Client: What surface does this minibinder cover?

Consultant: It covers several strands and neighbouring loops of the ChsH2 rubredoxin-like zinc ribbon domain-containing protein from Alcaligenaceae, mainly using its third and fourth helices. All structures and binding outcomes here are computed estimates, not measurements.

Client: The target sequence is: MSIKVSQCCSCGHLVYPARLWCPACGHDQARAAAVEYAELQAWTVLPSRDGAPATVVATVRALPVGPVLVVRLEESPVQAGQRLSLFERDMDGQALPCARVLAEPQT

The 89-residue starting binder is: SNHSMSKESIKELISILESMLAAVGKDPKKMEENFAKLEKLAEKPDAKEKVKDIIKNLKGIMKLPSDEEKKDQIEKLIKMFKIQFGVPN

Structure prediction before any mutation:
């Protein structure tokens, strides 16, 4: 599972979502790049409304080099720096960036 | 056993976030005022922990290198809150 971020063909700057012009250098051509994992920076647990499960809104840094983005996290994390897997979920006809906590292998 | 924010606090939060979105890159004094409003909202018992966490999210967003990128993530944050709280666009 992954999220598609936009990488500038000229300077390599990564953004999510895609924009018409690179916000770092102004170039107008970019390619999609798949990002699978992120590192957790901050989060807010939102209370459930009637009948809905609680959700978490998080700020994460996609690995290895970004970008930073806001995602919906499926579960409460334990600490900053936690590794997450990224995916998109369709909500109301729009792709919503989401993440889930990885069970880190104990090697 | 979730602790809920009041409808009034949710409406105030979303209003502050929308004002922050409009101020990015245009009005740094307004941005400071909006962070102060969030700090004041965080004094309310029903909102305290949630708003403190939201301020942390926003501080991370404000480190993005361009105003456009900051706006994109604030828009996403507002959208997720509206979906969760059932607030129409």
């Amino acid at each position: 599972m992954s999220i598609k971020v936009s990488q500038c063909c000229s300077c390599g700057h990564l953004v999510y979502p895609a924009r018409l012009w690179c916000p770092a250098c102004g170039h107008d051509q970019a390619r999609a790049a798949a990002v699978e994992y992120a590192e957790l920076q901050a989060w807010t647990v939102l209370p459930s409304r009637d009948g809905a499960p609680a959700t978490v809104v998080a700020t994460v840094r996609a690995l290895p080099v970004g970008p930073v983005l806001v995602v919906r996290l499926e579960e409460s994390p334990v600490q900053a720096g936690q590794r997450l897997s990224l995916f998109e979920r369709d909500m109301d006809g729009q792709a919503l960036p989401c993440a889930r906590v990885l069970a880190e292998p104990q090697t | 056993s979730n602790h809920s924010m009041s409808k009034e606090s949710i409406k105030e939060l979303i209003s502050i976030l929308e004002s922050m979105l409009a101020a990015v890159g245009k009005d740094p004094k307004k941005m400071e005022e909006n962070f102060a409003k969030l700090e004041k909202l965080a004094e309310k018992p029903d909102a305290k922990e949630k708003v403190k966490d939201i301020i942390k999210n926003l501080k991370g967003i404000m480190k993005l290198p361009s105003d456009e990128e900051k706006k994109d993530q604030i828009e996403k944050l507002i959208k997720m809150f509206k979906i969760q709280f059932g607030v129409p666009n």

Each round makes swaps in the current lead, the best binder so far. Tell me plainly whether Lys50 to Thr with Ser66 to Thr helps or harms binding.

Consultant: It helps, by prediction, and both swaps enter the current lead. Lys50 hydrogen-bonds to the backbone of target Val45, whereas Thr50 only grazes that strand. Thr66, a methyl group larger than serine, settles against target Pro23, as does binder Glu68. That packing may explain the gain, but neither swap is tested alone.

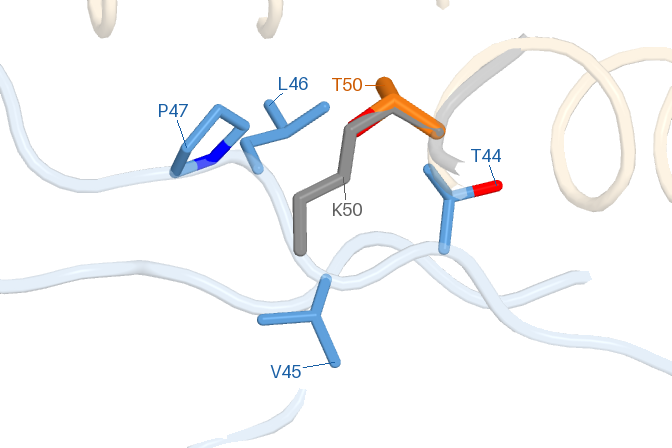
Binder Lys50 to Thr beside target Thr44 through Pro47, with the old side chain gray, the new one orange and target residues blue. Each close-up shows one of several predicted models, with close polar atoms joined by dashes; the discussion ignores those that don't recur across predictions.

Client: Is Glu69 to Leu with Phe81 to Leu worth it?

Consultant: Probably not; binding is predicted to fall steeply. Glu69 hydrogen-bonds to target His13 and rests against target Val15 and Pro23, while Phe81 meets target Leu46. The variant has no reliable placement. Leucine lacks both the polar tip and the ring, and either loss could matter.

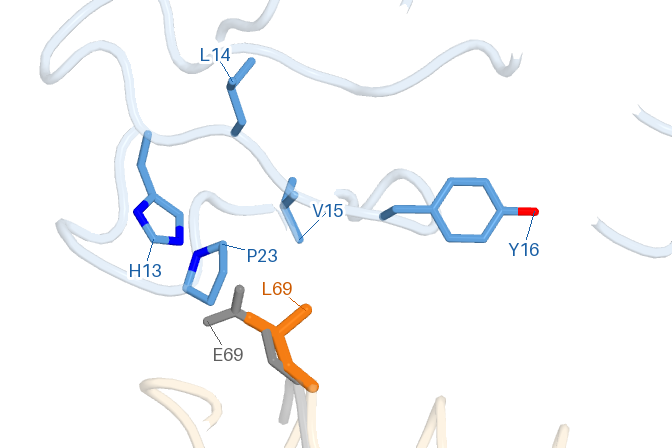
Binder Glu69 to Leu near target His13, Val15 and Pro23.

Client: Does Leu64 to Phe reduce the binder's hold?

Consultant: Yes, the predicted hold is greatly reduced. Both side chains reach target Val68 from a binder loop. Elsewhere, binder Asp72 loses target Pro17, while binder Gln73 and Gln84 add contacts. The bulkier ring may shift the fit, though the contacts hardly explain so large a drop.

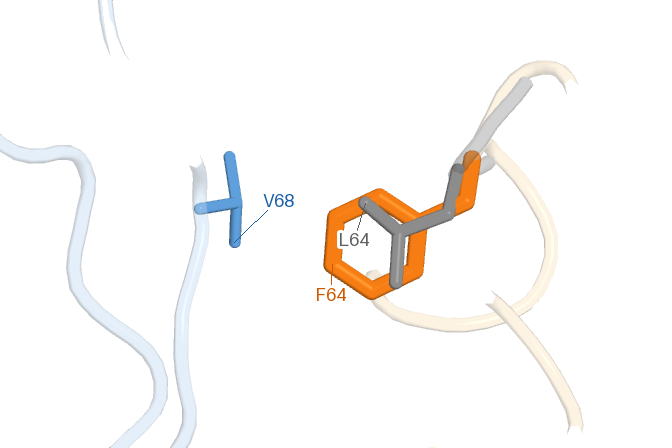
Binder Leu64 to Phe beside target Val68.

Client: Does Leu64 to Lys with Lys79 to Arg help or harm?

Consultant: It harms predicted binding badly. Leu64 lies against target Val68, and Lys79 hydrogen-bonds to target Gln94; afterwards, no dependable complex emerges. A charge beside the greasy valine is a plausible cause, but the arginine may contribute.

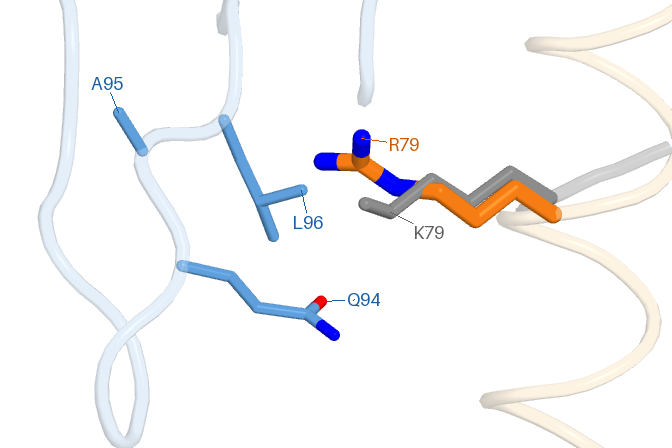
Binder Lys79 to Arg near target Gln94, Ala95 and Leu96.

Client: I'm thinking about Leu64 to Arg with Glu69 to Asp. Worth it?

Consultant: Probably not; much weaker binding is expected, and the new contacts are uncertain. Arginine puts charge where leucine meets target Val68. Aspartate keeps glutamate's charge but is one carbon shorter, so it may not reach target His13.

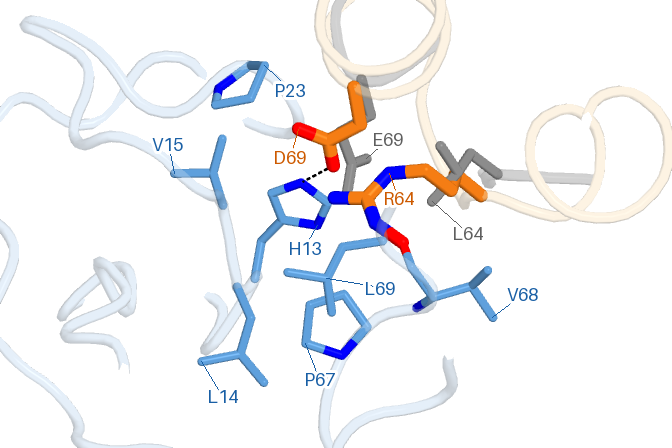
Binder Glu69 to Asp and Leu64 to Arg near target His13, Val15, Pro23 and Val68.

Client: Does Gln84 to Val loosen the hold?

Consultant: Yes, the modelled hold is reduced. From the fourth helix, Gln84 hydrogen-bonds to target Thr55 and the backbone of target Pro47 and Pro53. Valine keeps the packing against target Leu46 and Thr55 but cannot make those bonds, and binder Phe85 loses its packing with target Pro47 and Arg49. This spot seems to need glutamine's polar reach.

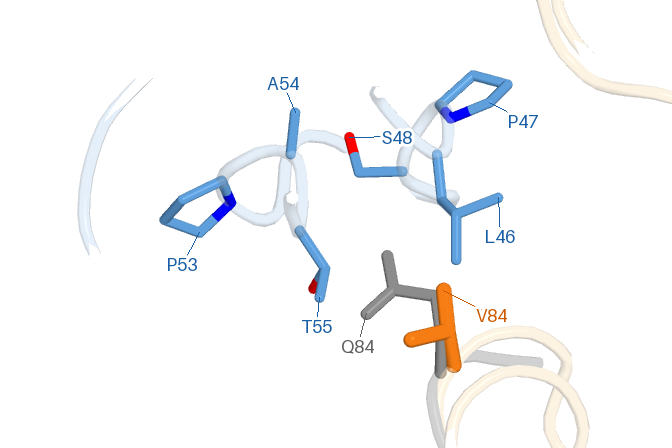
Binder Gln84 to Val among target Leu46, Pro47, Pro53 and Thr55.

Client: Plainly, does Ile54 to Glu help or harm?

Consultant: It harms, with a large predicted loss. Ile54, in the third helix, presses against target Thr44, and the glutamate variant finds no convincing position. Burying a charge in place of that hydrocarbon is probably costly.

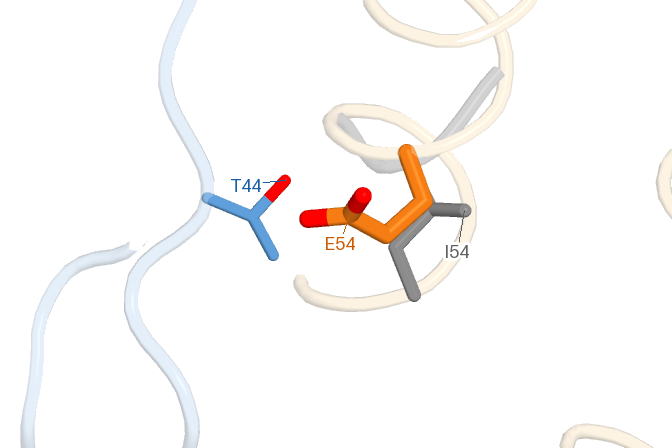
Binder Ile54 to Glu beside target Thr44, with the variant laid onto the earlier design's pose.

Client: Would His3 to Glu with Glu69 to Gly be worthwhile?

Consultant: Probably not; computed binding drops sharply, leaving the docking unclear. His3 only brushes target Pro47, whereas glycine removes the whole side chain that meets target His13, Val15 and Pro23. That makes glycine, which also destabilizes helices, the likelier culprit, though this round cannot separate them.

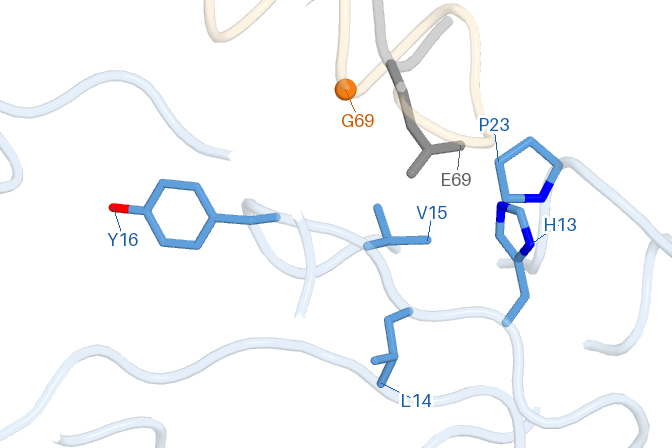
Binder Glu69 to Gly near target His13, Val15 and Pro23.

Client: Does Asn57 to Phe with Glu69 to Ser weaken the hold?

Consultant: Yes, the expected hold is far weaker, with no trustworthy arrangement of the chains. Asn57 hydrogen-bonds to target Thr44 and Thr59, which a phenyl ring cannot do. Serine is probably also too short to replace Glu69 against target His13.

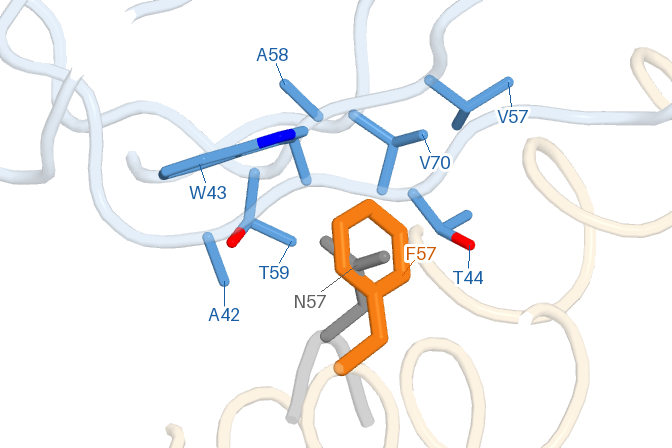
Binder Asn57 to Phe among target Ala42, Trp43, Thr44 and Thr59.

Client: Tell me whether Asp53 to Ile with Glu69 to Trp helps or harms.

Consultant: It harms severely in the prediction. Asp53 touches target Thr44 and bonds to it through its own backbone, which isoleucine could in principle preserve. Tryptophan may crowd the site by target His13, but the variant's placement is too uncertain to tell.

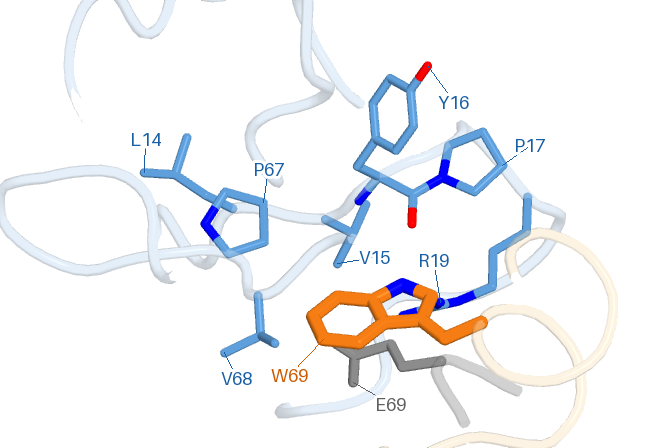
Binder Glu69 to Trp near target Val15, Tyr16, Pro17 and Arg19.

Client: What about Glu69 to Arg with Phe85 to Asp? Worth it?

Consultant: Probably not; a large fall in binding is predicted, and no clear bound structure results. Arginine reverses the charge facing target His13, while aspartate removes the ring lying against target Leu46, Pro47 and Arg49. Either could be responsible.

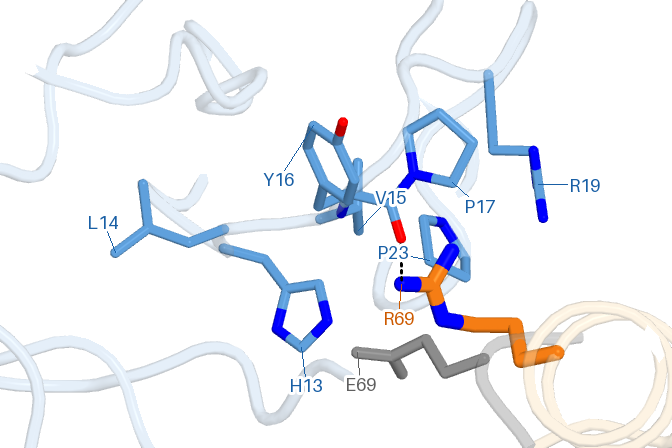
Binder Glu69 to Arg near target His13, Val15, Arg19 and Pro23.

Client: Is the hold reduced by Asp53 to Ser with Gln73 to Phe?

Consultant: Yes, the computed hold is much reduced. Gln73 hydrogen-bonds to the backbone of target Tyr16 and Val70, bridging two stretches of chain. Phenylalanine's ring cannot do that, and Ser53 offers target Thr44 less side chain. With no credible complex for the variant, both explanations remain inferences.

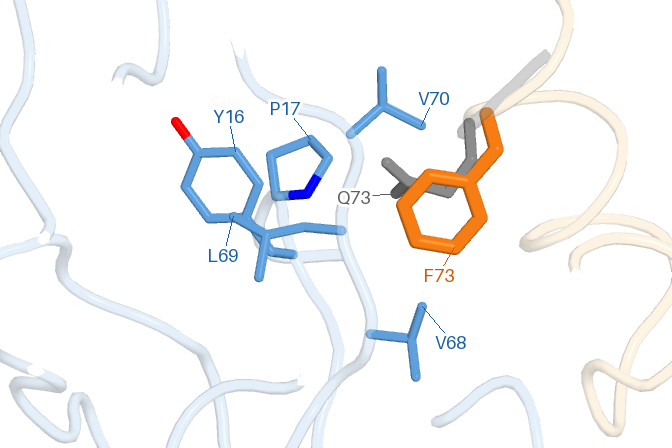
Binder Gln73 to Phe near target Tyr16, Leu69 and Val70.

Client: Does Met5 to Leu with Phe85 to Leu help or harm?

Consultant: Neither, really; predicted binding is about level, so the current lead stays. Leu5 gives up a faint touch on target Pro47. Leu85 only skims target Leu46 and Pro47 and loses target Arg49, while hydrogen bonds from binder Asn57 and Gln84 adjust. The ring appears dispensable, at least in this pairing.

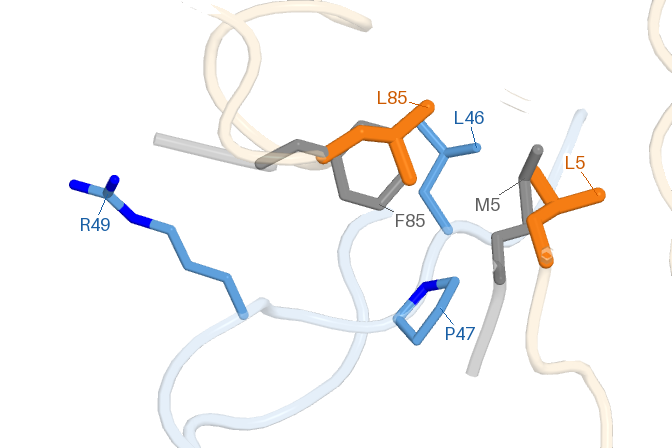
Binder Phe85 to Leu and Met5 to Leu near target Leu46, Pro47 and Arg49.

Client: Is Leu77 to Lys worth making?

Consultant: Probably not; binding is expected to fall a long way. Leu77, in the fourth helix, sits against target Val57, and the lysine variant cannot be placed reliably. This nonpolar patch probably offers a charge little compensation for leaving water.

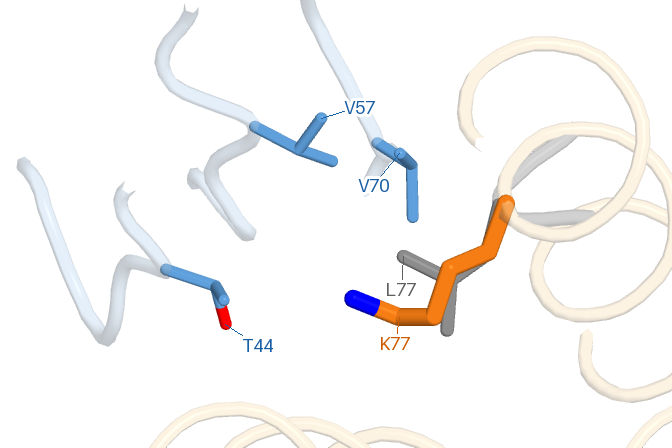
Binder Leu77 to Lys near target Thr44, Val57 and Val70, with the variant laid onto the earlier design's pose.

Client: Does Ser4 to Lys lessen the hold?

Consultant: No, the predicted hold is essentially unaffected, and the swap is not kept. Ser4, in a binder loop, scarcely reaches target Pro47 and Ser48, and lysine makes no lasting contact, so there seems little to lose.

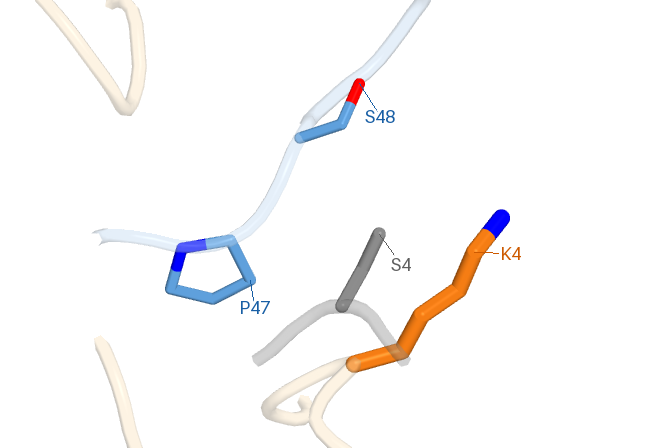
Binder Ser4 to Lys near target Pro47 and Ser48.

Client: And Ser4 to Gly, help or harm?

Consultant: Neither, really; modelled binding is about the same, and the current lead keeps serine. Glycine grazes target Pro47, and binder Phe85 loses its packing against target Arg49 without evident cost. Both rounds suggest that binder position 4 is peripheral.

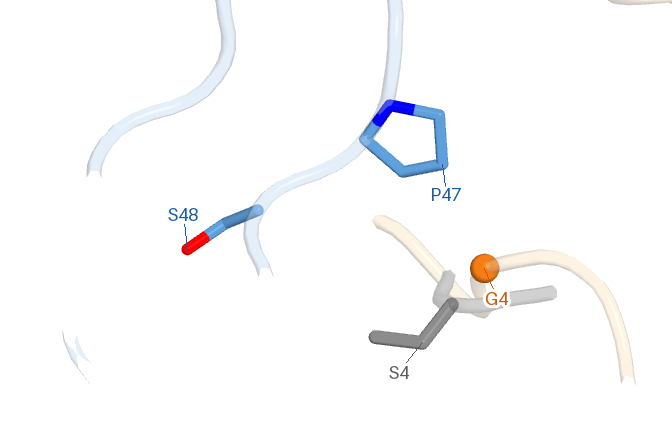
Binder Ser4 to Gly near target Pro47 and Ser48.

Client: I'm thinking about Gly60 to Ile. Worth it?

Consultant: Probably, yes. A gain in binding is predicted, and Ile60 joins Thr50 and Thr66 in the current lead. Glycine has no stable contact, whereas isoleucine reaches from the third helix to target Gln41 and Thr59, probably filling empty space. Binder Thr50 gains hydrogen bonds to target Thr44 and Val45, and binder Met5 meets target Pro47, although binder Ile54 and Asn57 lose their bonds to target Thr44.

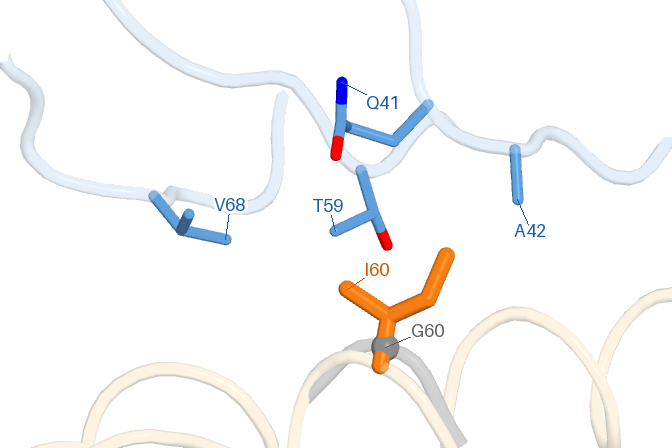
Binder Gly60 to Ile near target Gln41, Ala42, Thr59 and Val68.

Client: Does Ile61 to His with Glu68 to Tyr reduce the hold?

Consultant: Yes, the predicted hold is reduced. His61 trades isoleucine's nonpolar contact with target Val70 for packing and a hydrogen bond at target Thr59. Tyr68 touches target Arg19 and Pro23 as glutamate does, but without the negative charge. Binder Ile60 loses target Thr59, and binder Gln73 loses its bond to target Tyr16. Histidine may be displacing its neighbour, though either swap could carry the cost.

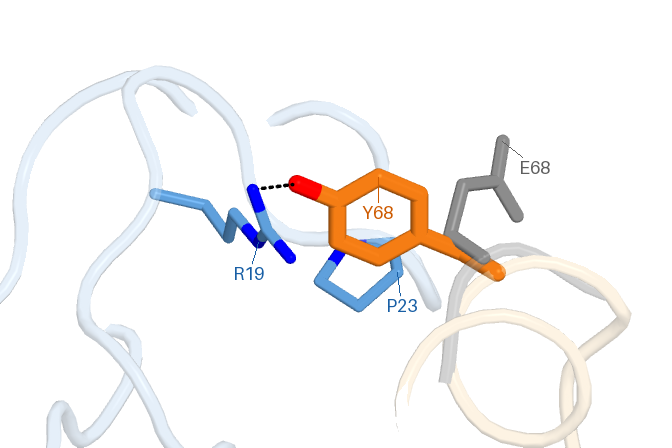
Binder Glu68 to Tyr beside target Arg19 and Pro23.

Client: Tell me plainly whether Glu69 to His with Asp72 to Ile helps or harms.

Consultant: It harms computed binding greatly. His69 still meets target Val15 and Pro23 but loses target His13. Ile72 touches target Arg19 without aspartate's salt bridge and leaves target Pro17. Contacts from binder Ile61, Glu68 and Lys76 also slip or shift. Packing alone apparently cannot replace the two polar links, whose separate shares are unknown.

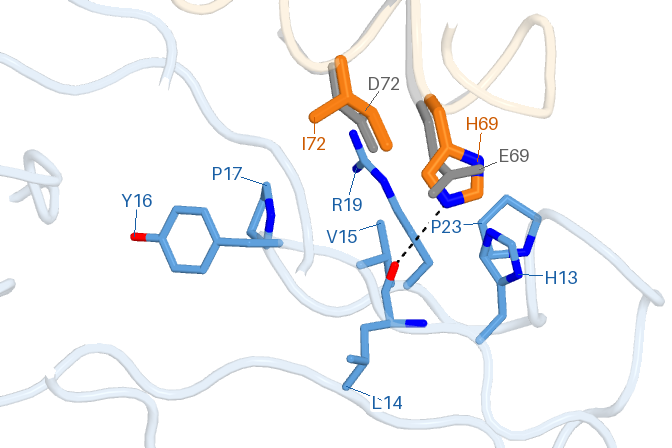
Binder Glu69 to His and Asp72 to Ile near target His13, Pro17, Arg19 and Pro23.

Client: Which design ranks best overall?

Consultant: The one carrying Lys50 to Thr, Gly60 to Ile and Ser66 to Thr. It is predicted to bind far better than the start, and its interface is modelled with confidence.

Its sequence is: SNHSMSKESIKELISILESMLAAVGKDPKKMEENFAKLEKLAEKPDAKETVKDIIKNLKIIMKLPTDEEKKDQIEKLIKMFKIQFGVPN

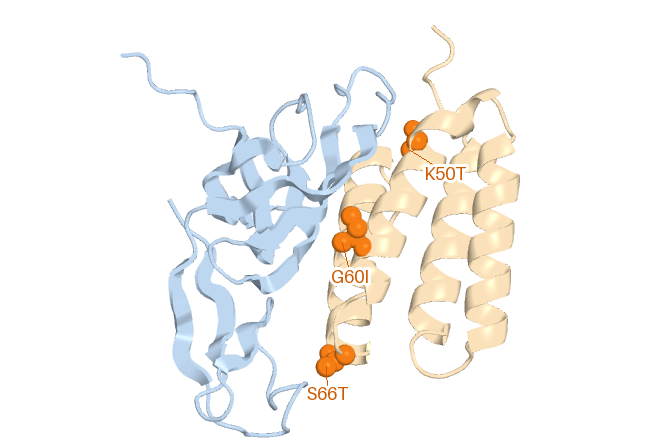
The whole final complex, with the target pale blue, the binder pale orange and the side chains that differ from the start as orange spheres.

Client: So what does this target want from a binder?

Consultant: The predictions favor nonpolar side chains over its strands: binder Ile54, Ile61, Leu64, Leu77, Met80 and Phe81 cover the area around target Thr44, Leu46, Val57, Val68 and Val70, though Met80's role rests on contacts alone. They also favor binder Ile60 against target Gln41 and Thr59, and binder Thr50 and Thr66 as a pair.

Around that patch, they favor polar groups with the reach to meet specific partners. Binder Gln84, bonding to target Thr55 and nearby backbone, is the clearest case. Paired swaps also support keeping binder Asn57 for target Thr59, binder Glu69 for target His13, binder Asp72 for target Arg19, and binder Gln73 for the backbone of target Tyr16 and Val70.

Binder position 4 looks tolerant, as do 5 and 85 when both become leucine. The predictions argue against charge at binder positions 54 and 77, a bulky ring and possibly charge at 64, and trading those polar links for packing alone.